The target was a bacterial RidA family protein.

Target sequence: MKKFIPLTPFWLLPGALAGGSAAPLPAPQIVHTPASGDAPLSDSVQVGNTLYLSGKLGLDAQGKLPEGVQAQTRQAILNMQASLAKRGFTLNDLVKCTVMLADMNDFAAMNEVYREMMPQPYPARSALGVSGLALDAAVEIECMAAH

Starting minibinder sequence: NDDAAPSAAEYDEFYTLVGALYRSGDISEAQMEAAVDLAENVGAPDDEEERKRRYREFRRWLAFLRQRYARLQQ

Modelled complex:
């Protein structure tokens, strides 16, 4: 707990204390973090205190997908952690995730890794089967974070 | 073992500390970028001795991040 809270100068206070109109809030900053390579997408877009992440595949440092949904889930979450860190976010800041599976029979296996790696309290989540994912991936995870 | 590939737990701690320290302003943008780039690419070289050098660098970074974080909590 902070022991000292500095007084705000009156010219920074909203007009409510002075009986006037409140000052307009500043527009939120928008910061694009570019993706590596030539892909037509951003790694993330930050709007004020909210971070929108691109979907993460389980591509490793050699640009390869490890074998199986569990290894890919682990790597996708690691890749997400790297993207979060670039904007000063952590997994604890996640608020919403969408898990896309090429095969819903993989749900339990994916969920085992997800439960292990994701900190509590868990973000809100959807999980769904899709007809296919890029590079024949087994899983893709797209999340949003907020402070 | 500084010559081994980082474990899942080491990666998690590394990225968590980078995110937290960057947000607090305790490491610079350049430091954050260098740390994340190293962690993302630590296993990329085909040459085993090159990978081992990067694994040791990862551990030196992790030690630095731990030290900075400990001071932040005092």
């Amino acid at each position: 707990m902070k022991k000292f809270i500095p007084l705000t100068p009156f010219w920074l206070l909203p007009g409510a204390l002075a009986g006037g109109s409140a000052a307009p809030l500043p527009a939120p900053q928008i910061v694009h973090t570019p993706a590596s390579g030539d892909a037509p997408l951003s790694d993330s877009v930050q709007v004020g205190n909210t971070l929108y992440l691109s979907g993460k595949l389980g591509l490793d440092a050699q640009g390869k997908l490890p074998e199986g949904v569990q290894a890919q889930t682990r790597q996708a979450i690691l890749n997400m952690q790297a993207s979060l860190a670039k904007r000063g976010f952590t997994l604890n800041d996640l608020v919403k995730c969408t898990v896309m599976l090429a095969d819903m029979n993989d749900f339990a296996a994916m969920n085992e890794v997800y439960r292990e790696m994701m900190p509590q309290p868990y973000p809100a989540r959807s999980a769904l089967g899709v007809s296919g994912l890029a590079l024949d991936a087994a899983v893709e995870i797209e999340c949003m974070a907020a402070h | 073992n500084d010559d081994a590939a980082p474990s899942a737990a080491e990666y998690d701690e590394f990225y968590t500390l980078v995110g937290a320290l960057y947000r607090s302003g305790d490491i610079s943008e350049a430091q954050m970028e260098a740390a994340v780039d190293l962690a993302e690419n630590v296993g990329a070289p085909d040459d085993e001795e090159e990978r081992k050098r990067r694994y040791r660098e990862f551990r030196r970074w992790l030690a630095f991040l731990r030290q900075r974080y400990a001071r932040l909590q005092q």

All structures and binding effects described here were computed, and none was measured.

The V36I variant underperformed the starting design in silico by a wide margin. Val36, in the binder's second helix, had rested against target Ala82 and Lys86, whereas isoleucine touched Ala85 and Lys86. Elsewhere, binder Ala8 met target Arg74 and the backbone of binder Gly43 hydrogen-bonded to target Gln62, but binder Tyr22 and Ala44 lost touch with target Lys86 and Ala61, respectively. These scattered changes suggested that one extra methyl group was enough to unsettle a close fit.

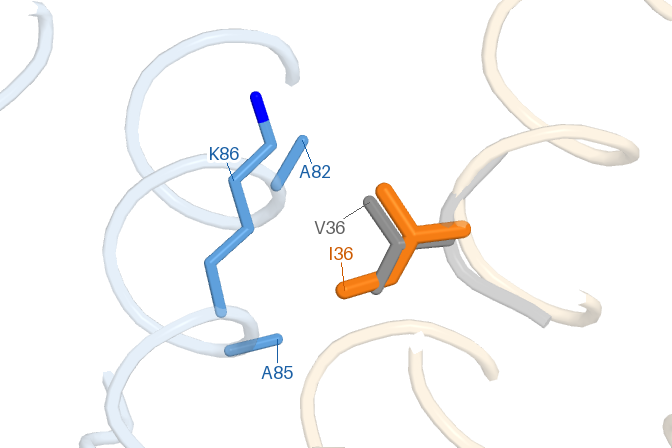
V36I beside target Ala82, Ala85 and Lys86, with the old side chain in gray, the new one in orange and target residues in blue. These views use one predicted model apiece and draw its polar contacts as dashes; some don't hold up in repeat predictions, and the text doesn't count them.

Y15H, in the binder's first helix, was predicted to weaken binding sharply. The tyrosine had lain across target Gln81 and Ala82, and with histidine the binder could not be placed reliably on the target. The smaller, more polar ring probably covered this stretch of target helix less well.

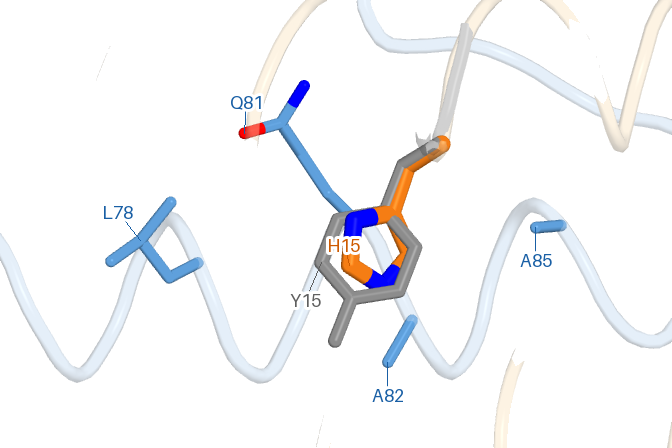
Y15H laid onto the starting design's pose, near target Leu78, Gln81, Ala82 and Ala85.

With R23H, also in the first helix, the binder greatly underperformed the starting design in silico. Binder Arg23 had contacted Gly88 and His147 in the target's loops and formed a hydrogen bond to His147. The variant had no dependable binding mode, so its contacts were unknown. Histidine can form hydrogen bonds too, but it may have lacked the reach or the steady positive charge of arginine.

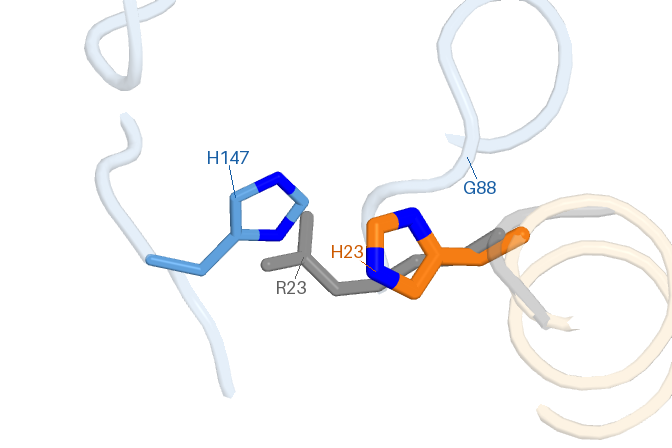
R23H with target Gly88 and His147.

Y15N was predicted to weaken binding by a large amount. No trustworthy arrangement of the complex emerged. Asparagine offered only a short polar amide where the binder's tyrosine had covered target Gln81 and Ala82. Taken with the histidine result, this pointed to a need for a broad packing surface.

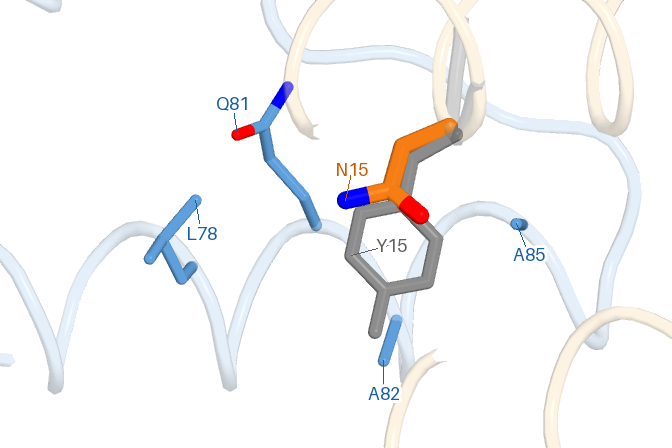
Y15N superimposed on the starting pose, with target Leu78, Gln81, Ala82 and Ala85.

The R23Q mutation underperformed heavily in silico. Glutamine kept a flexible polar side chain at this binder position, but it was shorter than arginine and uncharged, and the binder's placement became uncertain. Polarity alone was apparently no substitute for the way arginine met target Gly88 and His147.

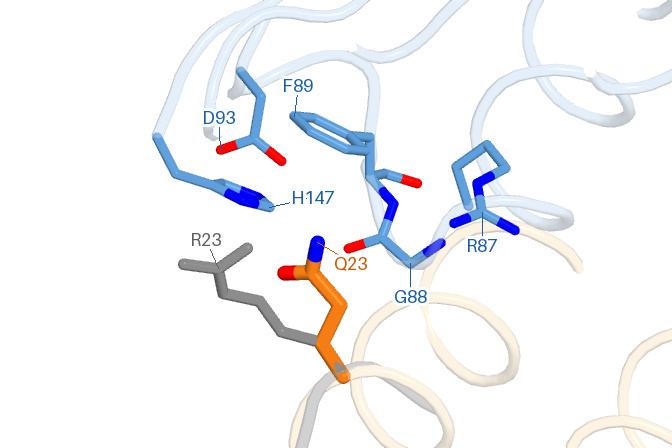
R23Q laid onto the starting pose, among target Arg87, Gly88, Phe89, Asp93 and His147.

For G19Q, in the first helix, the prediction was much weaker binding. Binder Gly19 had only grazed target Ala85, Gly88, Phe89 and Thr90, and the variant gave no convincing complex. A glycine with little contact can still matter, because having no side chain lets a helix approach its partner closely. There was probably no room for glutamine here.

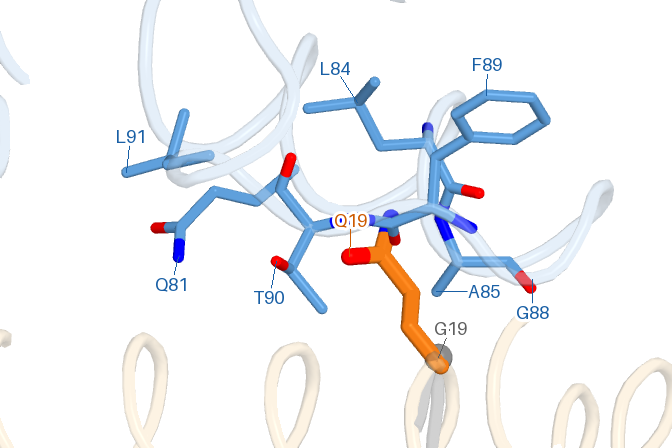
G19Q overlaid on the starting pose, with nearby target residues including Ala85, Gly88, Phe89 and Thr90.

V18D underperformed the starting design by a long way in silico. Val18, in the binder's first helix, had made a hydrophobic contact with target Ala85, and with aspartate it was unclear where the binder would sit. A likely reason was the cost of burying a carboxylate against an alanine methyl group, which cannot replace the water that the charge gives up.

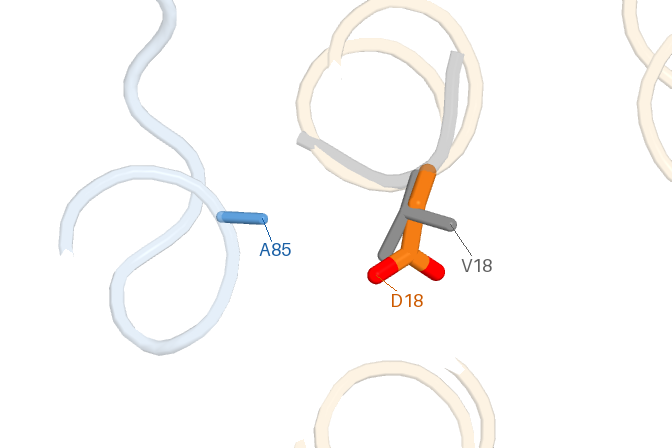
V18D placed on the starting pose, next to target Ala85.

E40T, in the second helix, was predicted to weaken binding greatly. Binder Glu40 had leaned on target Ala82 and formed a salt bridge with target Lys86. In the variant the binder shifted, and Thr40 instead lay against target Leu78 and Asn79, with a backbone hydrogen bond to target Gln75. Binder Asn41 also contacted target Ala61 and hydrogen-bonded to its backbone. Meanwhile, binder Asp12 lost its hydrogen bond to target Gln81, and binder Val18 and Tyr22 parted from target Ala85 and Lys86, respectively. The new contacts apparently did not make up for the lost salt bridge and the loosened first helix.

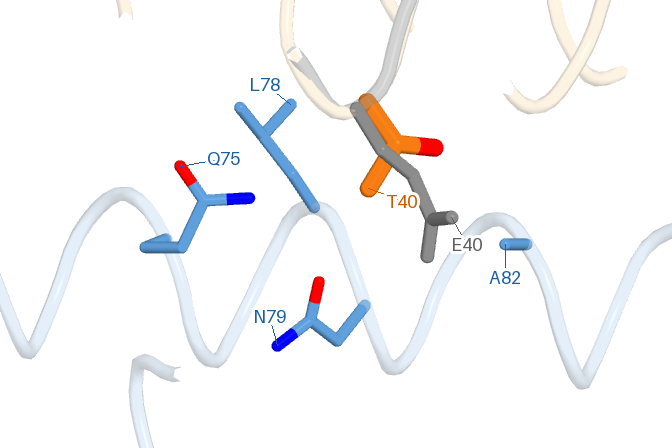
E40T with the old binder laid onto the new pose, showing target Gln75, Leu78, Asn79 and Ala82.

In silico, R23L underperformed severely. Leucine had no side-chain group able to replace the hydrogen bond from binder Arg23 to target His147, and the modelled complex was too uncertain to interpret. With aromatic, amide and aliphatic replacements all faring poorly, the position seemed to depend on arginine's combination of length, charge and hydrogen bonding.

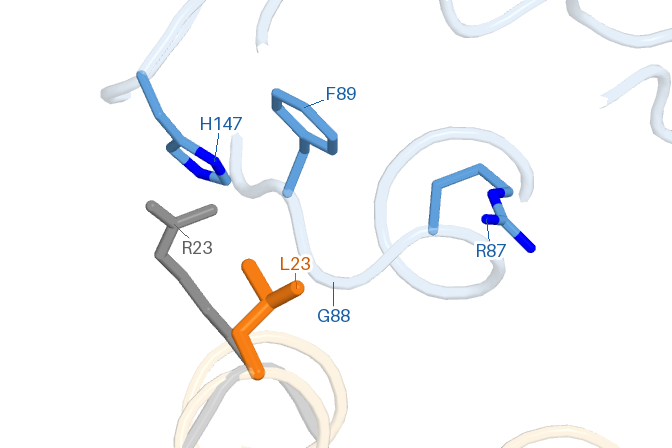
R23L superimposed on the starting pose, near target Arg87, Gly88, Phe89 and His147.

The L62M mutation, in the third helix, was predicted to weaken binding substantially. Binder Leu62 had made no consistent contact with the target, yet the variant lacked a well-defined docking position. Interface contacts did not explain this result. The more flexible methionine may have disturbed the packing among the binder's own helices.

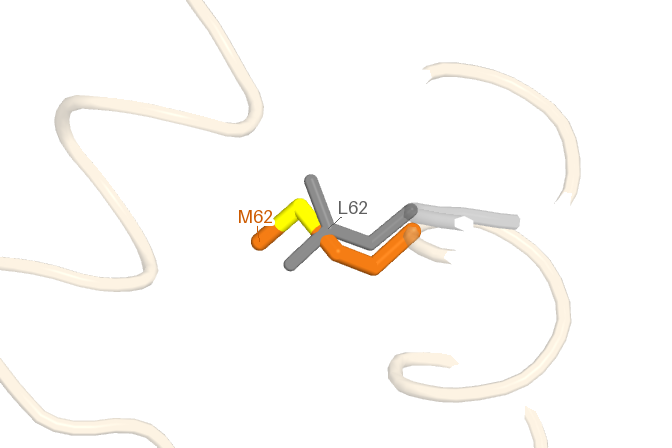
L62M in the binder, with no target residue close enough to be drawn.

T16Q underperformed the starting design in silico, though less severely than the preceding variants. Thr16, in the binder's first helix, had sat against target Thr90, and glutamine exchanged that contact for a hydrogen bond to target Asn92. A bond made by a long, flexible side chain in competition with water may have been worth less than the compact fit of threonine.

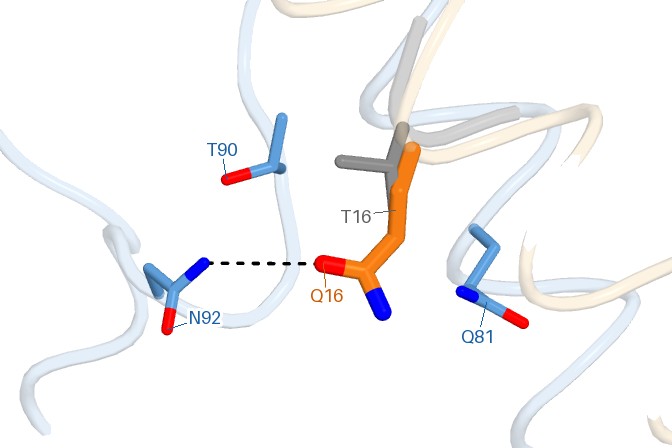
T16Q with target Gln81, Thr90 and Asn92.

A20I, in the first helix, was predicted to strengthen binding greatly. Both the binder's original alanine and the isoleucine only brushed target Thr90, so the contacts offered no clear explanation. The larger hydrophobic side chain might have sheltered the edge of the interface or steadied the binder itself. This variant became the running best, and A20I was carried forward.

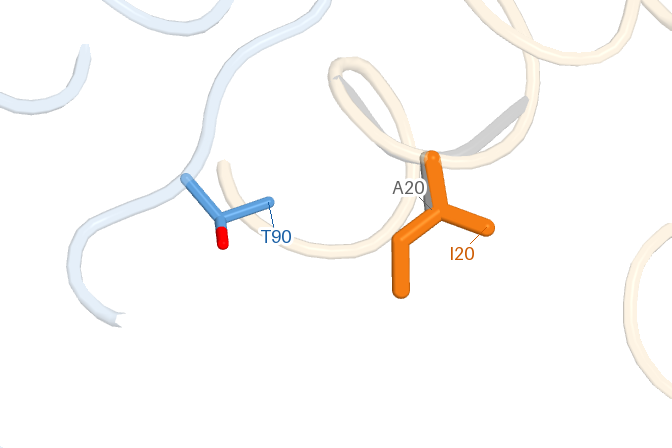
A20I beside target Thr90.

Adding A44F gave a variant that underperformed the running best in silico. Ala44, in a binder loop, had nestled against target Ala61 and made a backbone hydrogen bond to target Gln62. Phenylalanine touched Gln62 but kept neither earlier interaction. Its bulky ring probably held the two loops too far apart for the hydrogen bond to form.

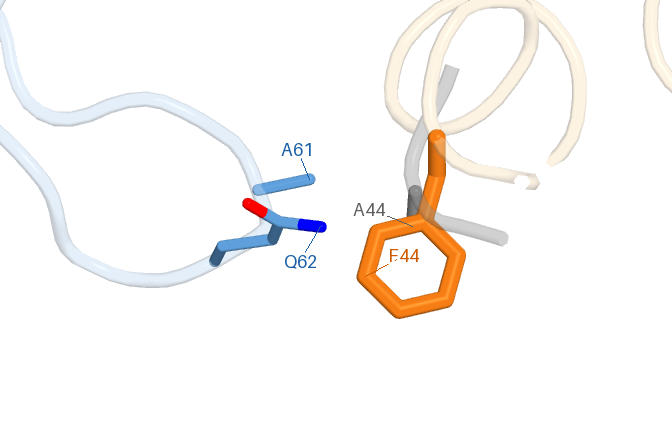
A44F with target Ala61 and Gln62.

E40D was predicted to bind far more weakly than the running best. In that design's model, binder Glu40 lay against target Ala82, although the salt bridge seen in the starting design was absent. Aspartate made only glancing contact with target Ala61 and Ala82. Because it kept the charge and was one methylene shorter, the result suggested that reach mattered here, in line with the threonine variant.

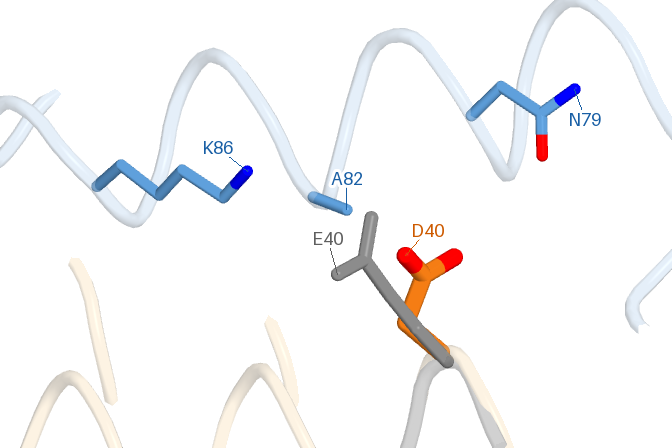
E40D near target Asn79, Ala82 and Lys86.

The Y15E variant underperformed the running best in silico by a large margin. It removed the binder's aromatic ring from target Gln81 and Ala82, and no credible bound arrangement remained. Like histidine and asparagine, glutamate presumably could not supply the same flat packing surface, and partly burying its charge may have added a further cost.

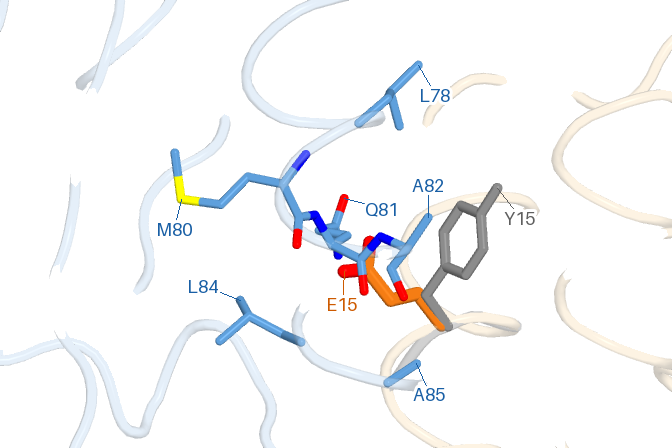
Y15E laid onto the running best's pose, with target residues including Leu78, Gln81, Ala82 and Ala85.

D12S, in the first helix, outperformed the running best in silico. Binder Asp12 had hydrogen-bonded to target Gln81. Serine kept a hydrogen bond to that residue and added one involving the backbone, while binder Ala8 came into contact with target Arg74. The small, neutral side chain may have let this end of the helix settle closer to the target. The mutation was kept.

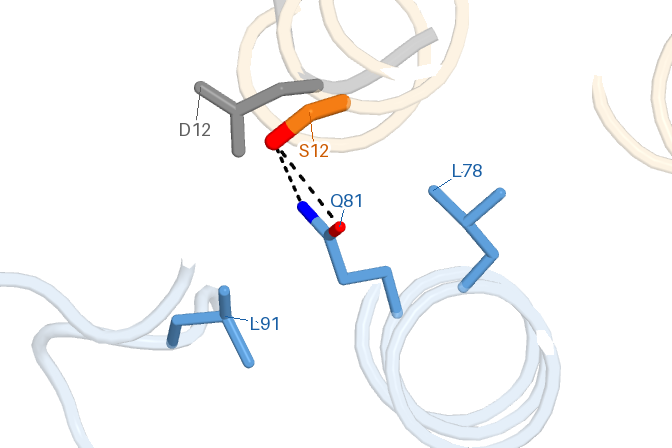
D12S with target Leu78, Gln81 and Leu91.

The best design overall was D12S/A20I, which far outperformed the starting design in silico and had a confidently predicted interface.

Final sequence: NDDAAPSAAEYSEFYTLVGILYRSGDISEAQMEAAVDLAENVGAPDDEEERKRRYREFRRWLAFLRQRYARLQQ

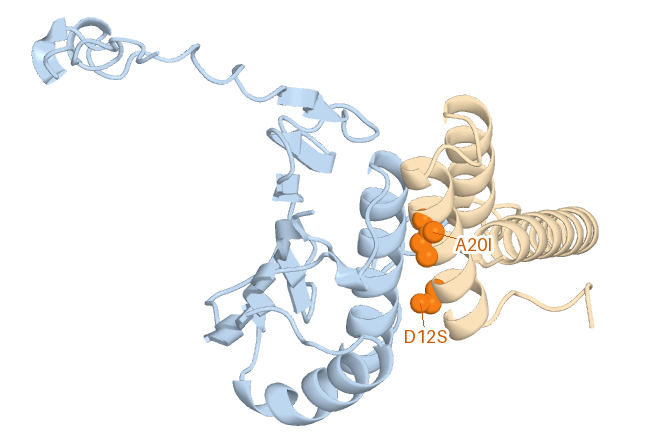
The whole final complex, with the target in pale blue, the binder in pale orange and the D12S/A20I side chains as orange spheres.

The predictions favored a binder whose first helix carried most of the interface. That meant a broad aromatic ring at Tyr15 over target Gln81 and Ala82, a hydrophobic Val18 against target Ala85, no side chain at Gly19, and a long, hydrogen-bonding Arg23 reaching target His147. They also preferred a small polar Ser12 beside target Gln81, with compact Thr16 and hydrophobic Ile20 near target Thr90. Beyond that helix, they favored Val36 and the full length of Glu40 at target Ala82 and Lys86, and a small Ala44 at target Ala61 and Gln62. Binder Ala8, Tyr11, Tyr22 and Met32 also made contacts but were not varied. The changes to avoid, according to the predictions, were extra bulk at binder positions 16, 19, 36 and 44, shorter side chains at 23 and 40, smaller polar residues at 15, a negative charge at 18, and methionine in place of Leu62, even though that residue lay away from the interface.